A tryptophan followed by two prolines marks a loop beside the strands of our target, the ChsH2 rubredoxin-like zinc ribbon domain-containing protein from Patulibacter, of which this sequence may be just one domain.

Target: MSTPLRIPICDRCALALWPPRTLCPRCGGGAWREGDGSRGRAEQTTDLTGDGAPRLATVRLDAGPVVIARAPGVAAGDRVTLSLDAGALQADPDPGSHDRG

Starting minibinder, 73 residues: GETVEADAYSVRKGKSFTATIDPETFEPSADDPELQALLSKLTLLKVLKSSDGITRIIFQDKDGDYWLFQYPN

Predicted complex (target, then binder):
């Protein structure tokens, strides 16, 4: 079952990051709130070798951090929606990413 | 060379840990023997330099799971 990605945001300095950390690397704060990490833009894609190997993408989240996700059907430059599926990040193209119109 | 501390993350399982990596050879290591045994079986697939100034390295383990290692340039 997949859920939209939620990411930690530092309560002190508002740094968003992935994966979660105990202390904020920018300000040293230990308090975190949950933010929306479900929207972003793919920057690079790479196809891995092997039967059934997925495409991966680097995705710049609207919230700021870059993550890597499984990204079937995603091209560089696409708007994508990020979700966790059994603990693994998945990026899917937003509706209309391939519509050109 | 110098080694750097990297965050490591299993793409399939969501597990994470900290490991040391050699930025010249991309060989990972850890003090924990069970973790070191896992690391010794990873196959390097790809090195990515991202727009955020982070180097990301993709490995595959013996079960076919992908591991992402990342550290600042």
């Amino acid at each position: 079952m997949s859920t939209p990605l939620r990411i930690p945001i530092c309560d002190r300095c508002a740094l968003a990051l992935w994966p979660p950390r105990t202390l904020c690397p920018r300000c040293g704060g230990g308090a975190w709130r949950e933010g929306d990490g479900s929207r972003g833009r793919a920057e690079q894609t790479t196809d891995l070798t092997g039967d059934g190997a997925p495409r991966l993408a680097t995705v710049r989240l609207d919230a700021g951090p870059v993550v890597i996700a499984r990204a079937p059907g995603v091209a560089a430059g696409d708007r994508v929606t990020l979700s966790l599926d059994a603990g693994a990040l998945q990026a899917d193209p937003d509706p209309g990413s391939h519509d050109r119109g | 060379g110098e080694t750097v501390e990297a965050d490591a993350y299993s793409v399939r399982k969501g597990k994470s840990f900290t490991a040391t990596i050699d930025p010249e050879t991309f060989e990972p290591s850890a003090d924990d023997p069970e973790l070191q045994a896992l690391l010794s079986k990873l196959t390097l697939l790809k090195v990515l330099k991202s727009s955020d100034g982070i180097t990301r390295i993709i490995f595959q383990d013996k079960d076919g799971d992908y591991w992402l290692f990342q550290y600042p340039n």

All structures and binding outcomes here are computed predictions, with no measurement behind them. Each round makes one mutation in the incumbent, the best design so far.

Round 1 is p.Gly14His, in a binder loop. The starting design has no reliable placement on the target, so the glycine has no contacts to assign. In the model, the mutation appears essentially inconsequential for binding. The histidine variant cannot be placed either, which tells us little about the position, and the starting design stays.

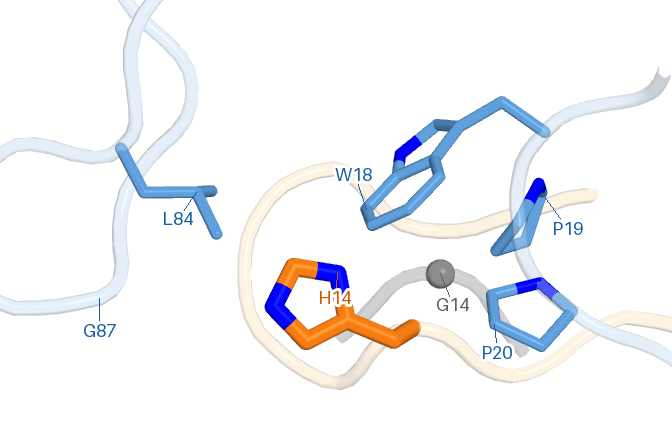
Overlay of p.Gly14His near target Trp18, Pro19 and Gly87, with the old side chain gray, the new one orange and target residues blue. Here and below, any dashes link polar atoms that lie close in one sampled model; the description keeps to bonds found in a majority of the models.

Round 2 makes p.Tyr9Met in the binder's first strand, where the tyrosine likewise has no assignable partners. Per the model, this probably boosts affinity a great deal, and the variant becomes the incumbent. The binder now settles onto the target, with Met9 against target Pro19, Val67 and Ile68. A slim, flexible side chain presumably follows this nonpolar surface in a way that a rigid ring cannot.

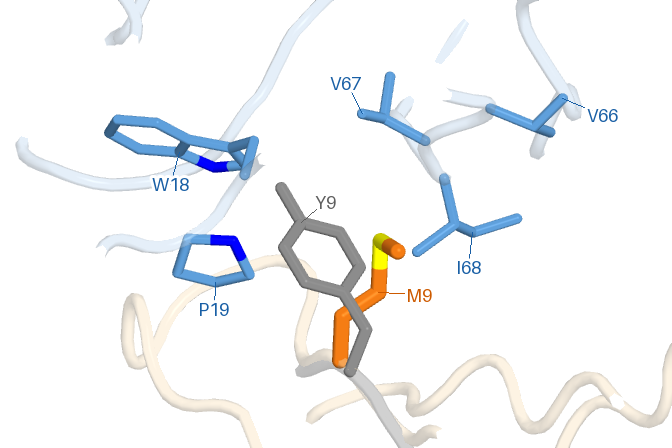
Overlay of p.Tyr9Met beside target Pro19, Val67 and Ile68.

Round 3, p.Met9Phe, replaces that methionine where it meets target Pro19, Val67 and Ile68. The mutation greatly weakens predicted binding, and Met9 stays. The binder once more lacks a dependable pose. Since phenylalanine fails as tyrosine does, the trouble seems to be the ring itself, with or without a hydroxyl.

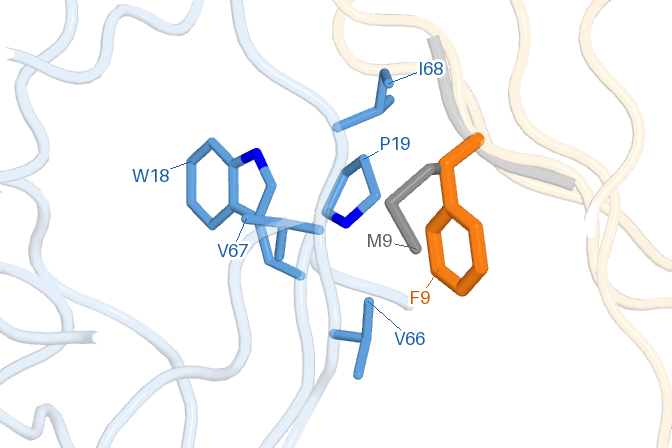
Overlay of p.Met9Phe beside target Pro19, Val67 and Ile68.

Round 4 brings p.Lys15Pro to a binder loop, where the lysine only grazes target Pro19. Set against the incumbent, the variant is predicted to bind far more weakly. The proline finds no lasting partner and the binder shifts. Its Lys46 gains a hydrogen bond to target Thr46 and its Ile58 reaches target Ile68, but Met9 leaves target Val67 and Ile68. Proline's restricted backbone may reshape the loop enough to displace the first strand.

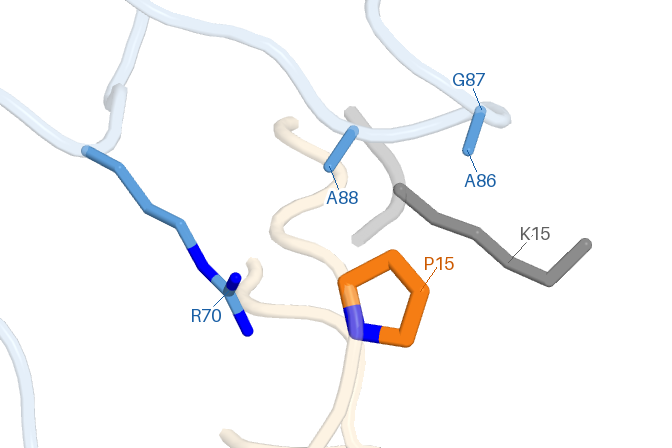
Overlay of p.Lys15Pro with target Arg70, Gly87 and Ala88.

Round 5 is p.Arg12Lys, at a loop residue resting against target Ala88. After this mutation, the modelled binder likely binds more loosely, so arginine stays. Lysine keeps both the positive charge and the Ala88 contact, and binder Ile58 even picks up target Ile68. The contacts do not explain the loss.

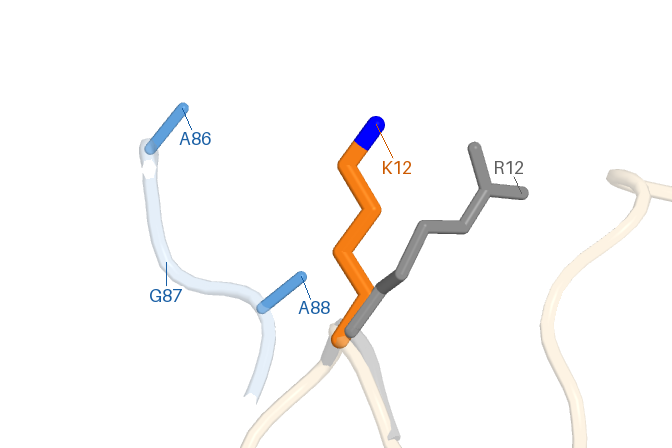
Close-up of p.Arg12Lys with target Ala86, Gly87 and Ala88.

Round 6 makes p.Ser10Phe in the first strand, where the serine just brushes target Ile68. One would expect this variant to bind much more weakly than the incumbent. No convincing complex emerges. Perhaps the ring disturbs how the strand sits, though there are no contacts to confirm it.

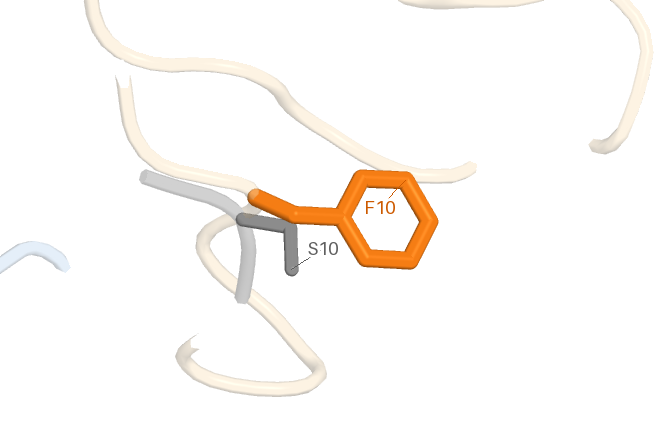
Overlay of p.Ser10Phe, with no target residue near enough to draw.

Round 7, p.Arg56Ala, is in the binder's fifth strand. The arginine leans on target Val66 and lies near target Arg60, a like charge. The mutation appears strongly detrimental to predicted binding, and the variant has no reliable placement. Alanine removes any repulsion, but it also removes nearly the whole side chain, whose reach and packing may matter more.

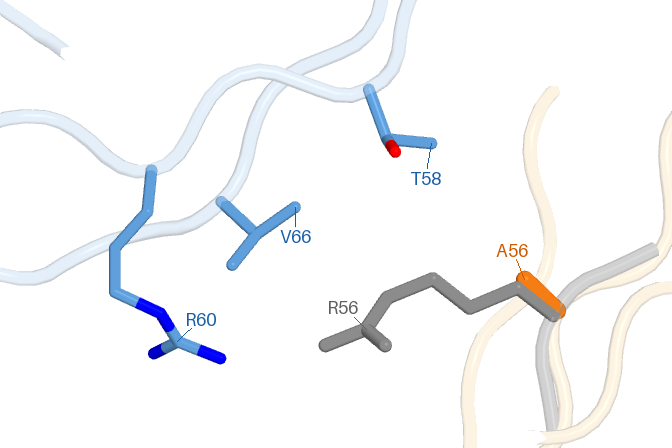
Overlay of p.Arg56Ala with target Thr58, Arg60 and Val66.

Round 8 changes the same arginine, still beside target Val66 and Arg60, with p.Arg56Phe. Per the model, this probably lowers affinity. The ring spreads over target Thr58, Val66, Val67 and Ile68, and the binder moves. New contacts form with target Pro19, Arg70 and Thr46, but binder Met9 loses target Val67 and Ile68, and binder Val11 also loses Ile68. The ring seems to compete for surface that the binder already uses.

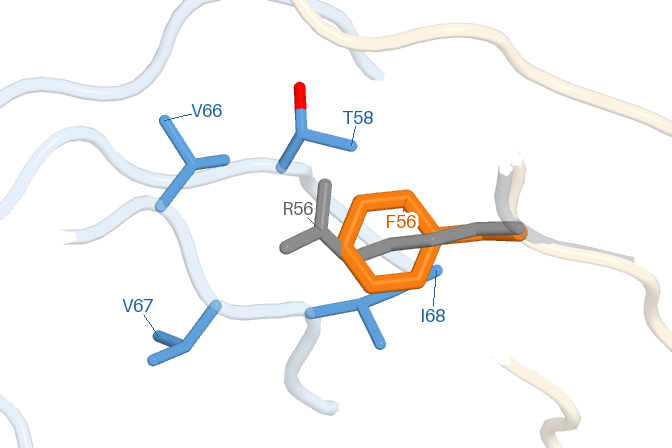
Overlay of p.Arg56Phe with target Thr58, Val66, Val67 and Ile68.

Round 9 is p.Gly14Gln, at a loop glycine that lightly touches target Pro19 in the Met9 incumbent. The mutation greatly improves predicted binding and is carried forward. Glutamine lies against target Trp18 and hydrogen bonds to the backbone of target Gly87, while binder Arg56 slips off target Val66. The likely gain is a second anchor, from a side chain long enough to pack on the tryptophan and tipped with an amide suited to exposed backbone.

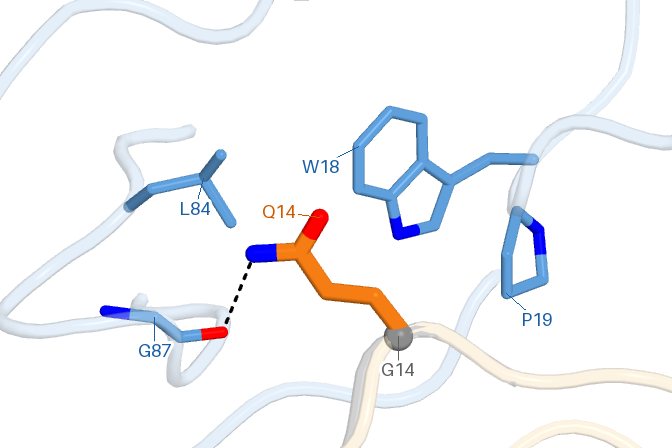
Close-up of p.Gly14Gln with target Trp18, Pro19, Leu84 and Gly87.

Round 10 makes p.Gln70Glu in the sixth strand, where the glutamine has only a glancing contact with target Val66. Compared with the incumbent, the variant binds far more weakly in the model. Glutamate settles on Val66 and the pose shifts. Binder Gln14, Lys15 and Lys46 gain contacts, but Met9 loses all three of its partners. A charge is costly to bury against valine, which may drive the rearrangement.

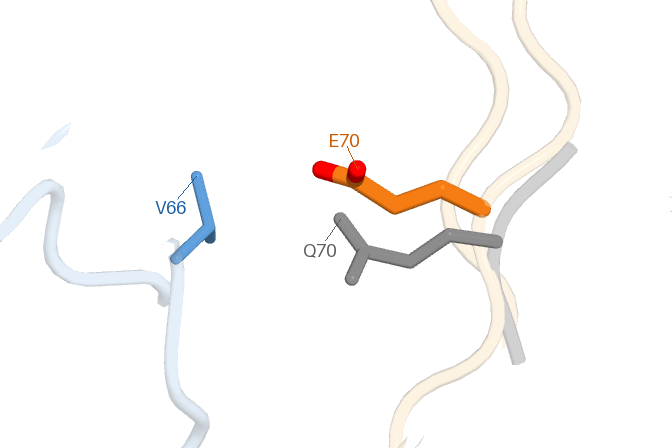
Close-up of p.Gln70Glu with target Val66.

Round 11, p.Gln14Ile, replaces the glutamine that spans target Trp18 and Gly87. With this change, the binder is predicted to hold much more loosely. It no longer has a well-defined position on the target. Isoleucine is shorter, branches next to the backbone and has no side-chain hydrogen bonding, any of which could undo this anchor.

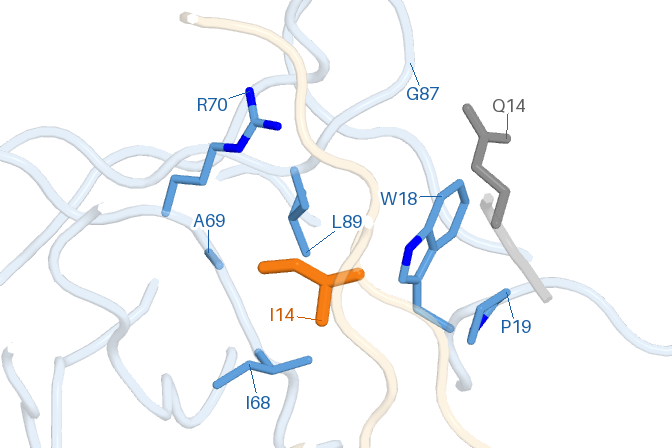
Overlay of p.Gln14Ile with target Trp18, Pro19, Ile68 and Gly87.

Round 12 is p.Ile58Tyr, in the fifth strand, where isoleucine sits against target Leu56. One would expect the variant to bind far more weakly than the incumbent. The model cannot place it with confidence. A compact contact between two aliphatic side chains plausibly has no room for a long ring with a polar tip.

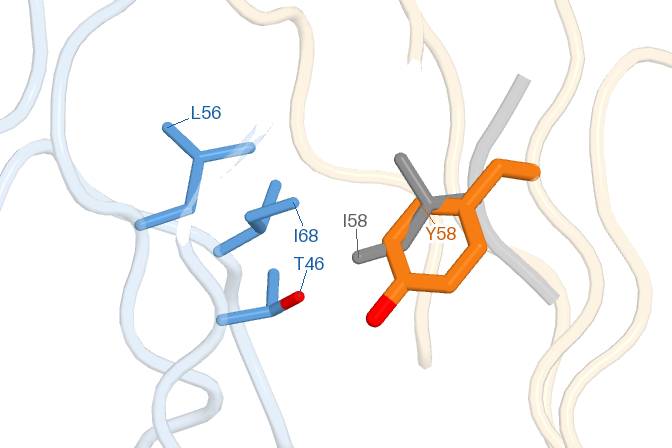
Close-up of p.Ile58Tyr with target Thr46, Leu56 and Ile68.

Round 13 makes p.Tyr66Gln in the sixth strand, where the tyrosine covers target Leu48, Pro54 and Leu56. In the model, this appears severely detrimental to binding. The binder docks differently, with Gln66 against target Val67, hydrogen bonding to the backbone of target Trp18 and Ile68, and pairing main chain to main chain with target Val66. Those bonds apparently cannot replace the original arrangement, which the broad ring probably helps hold by covering a hydrophobic patch.

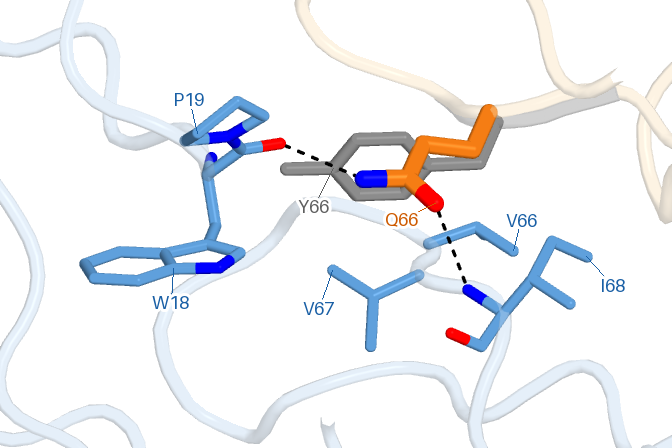
Overlay of p.Tyr66Gln with target Trp18, Val66, Val67 and Ile68.

Round 14, p.Gln14Tyr, again alters the residue that touches target Trp18 and bonds to target Gly87. Per the model, this probably lowers affinity sharply. No trustworthy pose remains, so there is no sign of ring stacking on the tryptophan. Taken with isoleucine, the result suggests that glutamine's flexibility and amide matter more here than hydrophobic bulk.

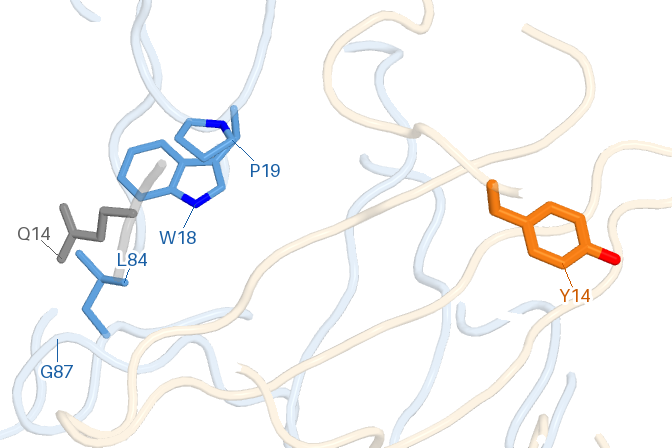
Overlay of p.Gln14Tyr with target Trp18, Pro19, Leu84 and Gly87.

Round 15 is p.Met9Gln, at the methionine lying on target Pro19, Val67 and Ile68. The mutation improves predicted binding, and Gln9 joins Gln14 in the incumbent. Glutamine keeps all three packing partners and adds hydrogen bonds to the backbone of target Val66 and Ile68. Nearby, binder Asp7 gains a salt bridge with target Arg21. This nonpolar patch evidently also offers free backbone groups, and glutamine seems to satisfy them while keeping methionine's slender shape.

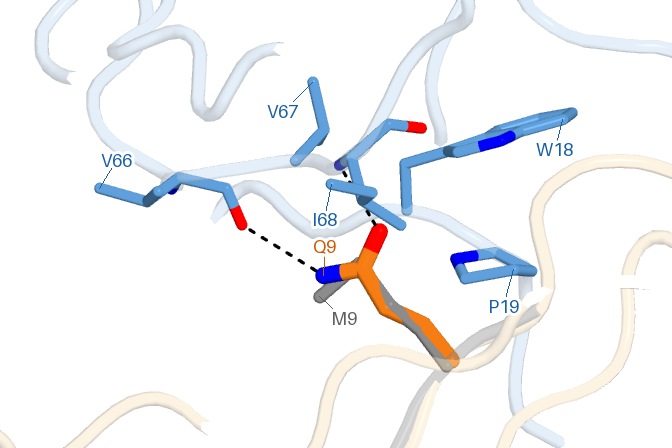
Close-up of p.Met9Gln with target Pro19, Val66, Val67 and Ile68.

Round 16 makes p.Arg56Trp. In this incumbent the arginine again touches target Val66, close to target Arg60. Of the two designs, the variant is predicted to be much the weaker binder. Tryptophan lies on target Gln44 and Thr58, and binder Lys46 and Leu48 gain contacts with target Asp47 and Thr46, respectively. However, binder Asp7, Phe17 and Thr18 all lose their bonds to target Arg21. As with phenylalanine, accommodating a ring here seems to cost better interactions elsewhere.

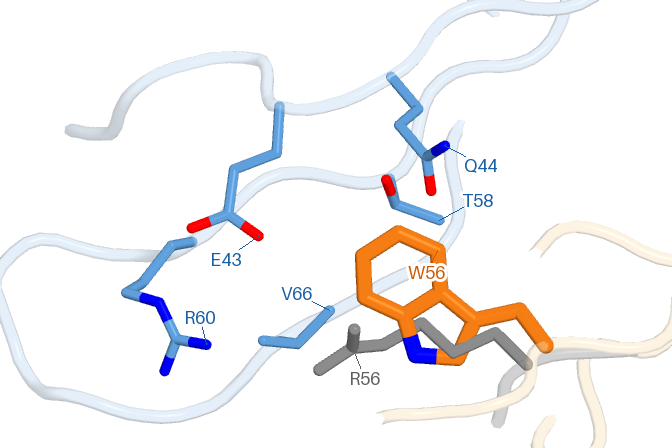
Close-up of p.Arg56Trp with target Gln44, Thr58, Arg60 and Val66.

Round 17, p.Val11Phe, changes a loop valine that contacts target Ile68 and shares a main-chain hydrogen bond with target Leu89. Afterward, the modelled binder likely binds more loosely. The ring reaches target Leu56, Ile68, Ala69, Arg70 and Ala88, and binder Ile58 also meets Ile68. Yet binder Arg12 leaves target Ala88, and binder Ser16 and Phe17 lose hydrogen bonds to target Arg21. The added bulk may lever the adjoining stretch of binder away from the target.

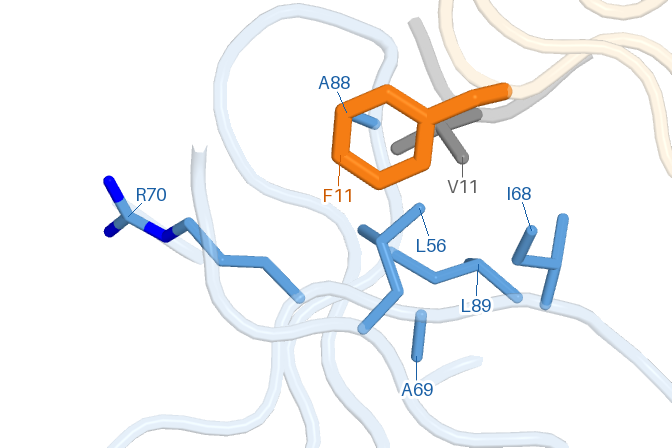
Close-up of p.Val11Phe with target Leu56, Ile68, Arg70, Ala88 and Leu89.

Round 18 is p.Ser10Met, at the first-strand serine that now skims target Pro19 and Ile68. One would expect much weaker binding than the incumbent's. Methionine makes no persistent contact with the target. Although binder Ile58 gains target Ile68, hydrogen bonds are lost from binder Gln14 to target Gly87 and from binder Ser16 and Phe17 to target Arg21. Both large replacements for this serine fare badly, suggesting that a small residue helps its neighbors line up.

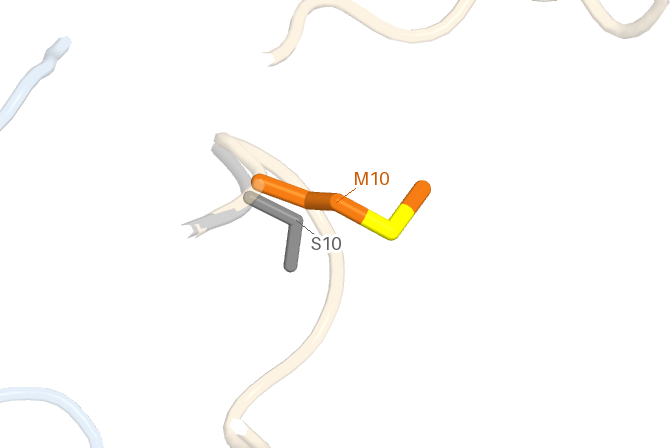
Close-up of p.Ser10Met, with no target residue near enough to draw.

The best design overall is the one from round 15, which differs from the start by p.Tyr9Gln, reached through methionine, and p.Gly14Gln. It is predicted to bind far better than the starting design, and its interface is modelled with confidence.

Final design: GETVEADAQSVRKQKSFTATIDPETFEPSADDPELQALLSKLTLLKVLKSSDGITRIIFQDKDGDYWLFQYPN

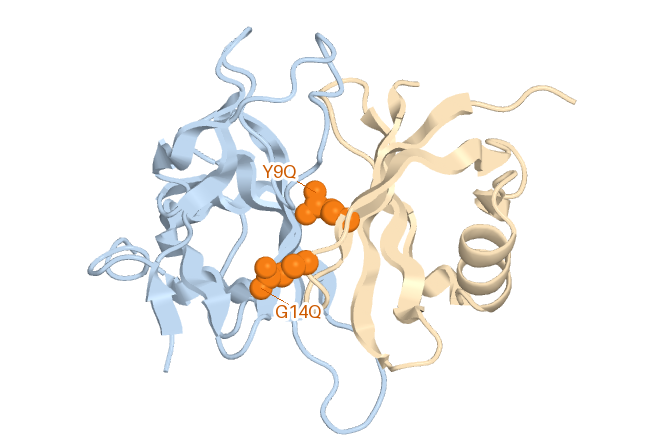
The whole final complex, with the target pale blue, the binder pale orange and the side chains that differ from the start shown as orange spheres.

For this target, the predictions favor slender side chains that pack while hydrogen bonding to exposed backbone. Glutamine does this at binder position 9, against target Pro19 and the strand from Val66 to Ile68, and at position 14, between target Trp18 and Gly87. Methionine serves less well at 9, while aromatic rings there, and isoleucine or tyrosine at 14, are disfavored.

Around these anchors, the model prefers hydrophobic residues matched to the space: binder Val11 on target Ile68, binder Ile58 on target Leu56, and the ring of binder Tyr66 across target Leu48, Pro54 and Leu56. It also favors keeping the polar network from binder Asp7, Ser16, Thr18 and the Phe17 backbone to target Arg21, which frays in several poorer variants. Binder Asp52 forms a salt bridge with target Arg60, although neither it nor those network residues are tested directly.

Elsewhere on the binder, the predictions favor serine at 10 and arginine at 12 and 56, despite the like charge near 56. They argue against proline at 15, glutamate at 70, bulk at 10 and rings at 11, 56 or 58. Extra local contact tends to lower predicted affinity when it comes at the expense of the packing at binder position 9 or the bonds to target Arg21.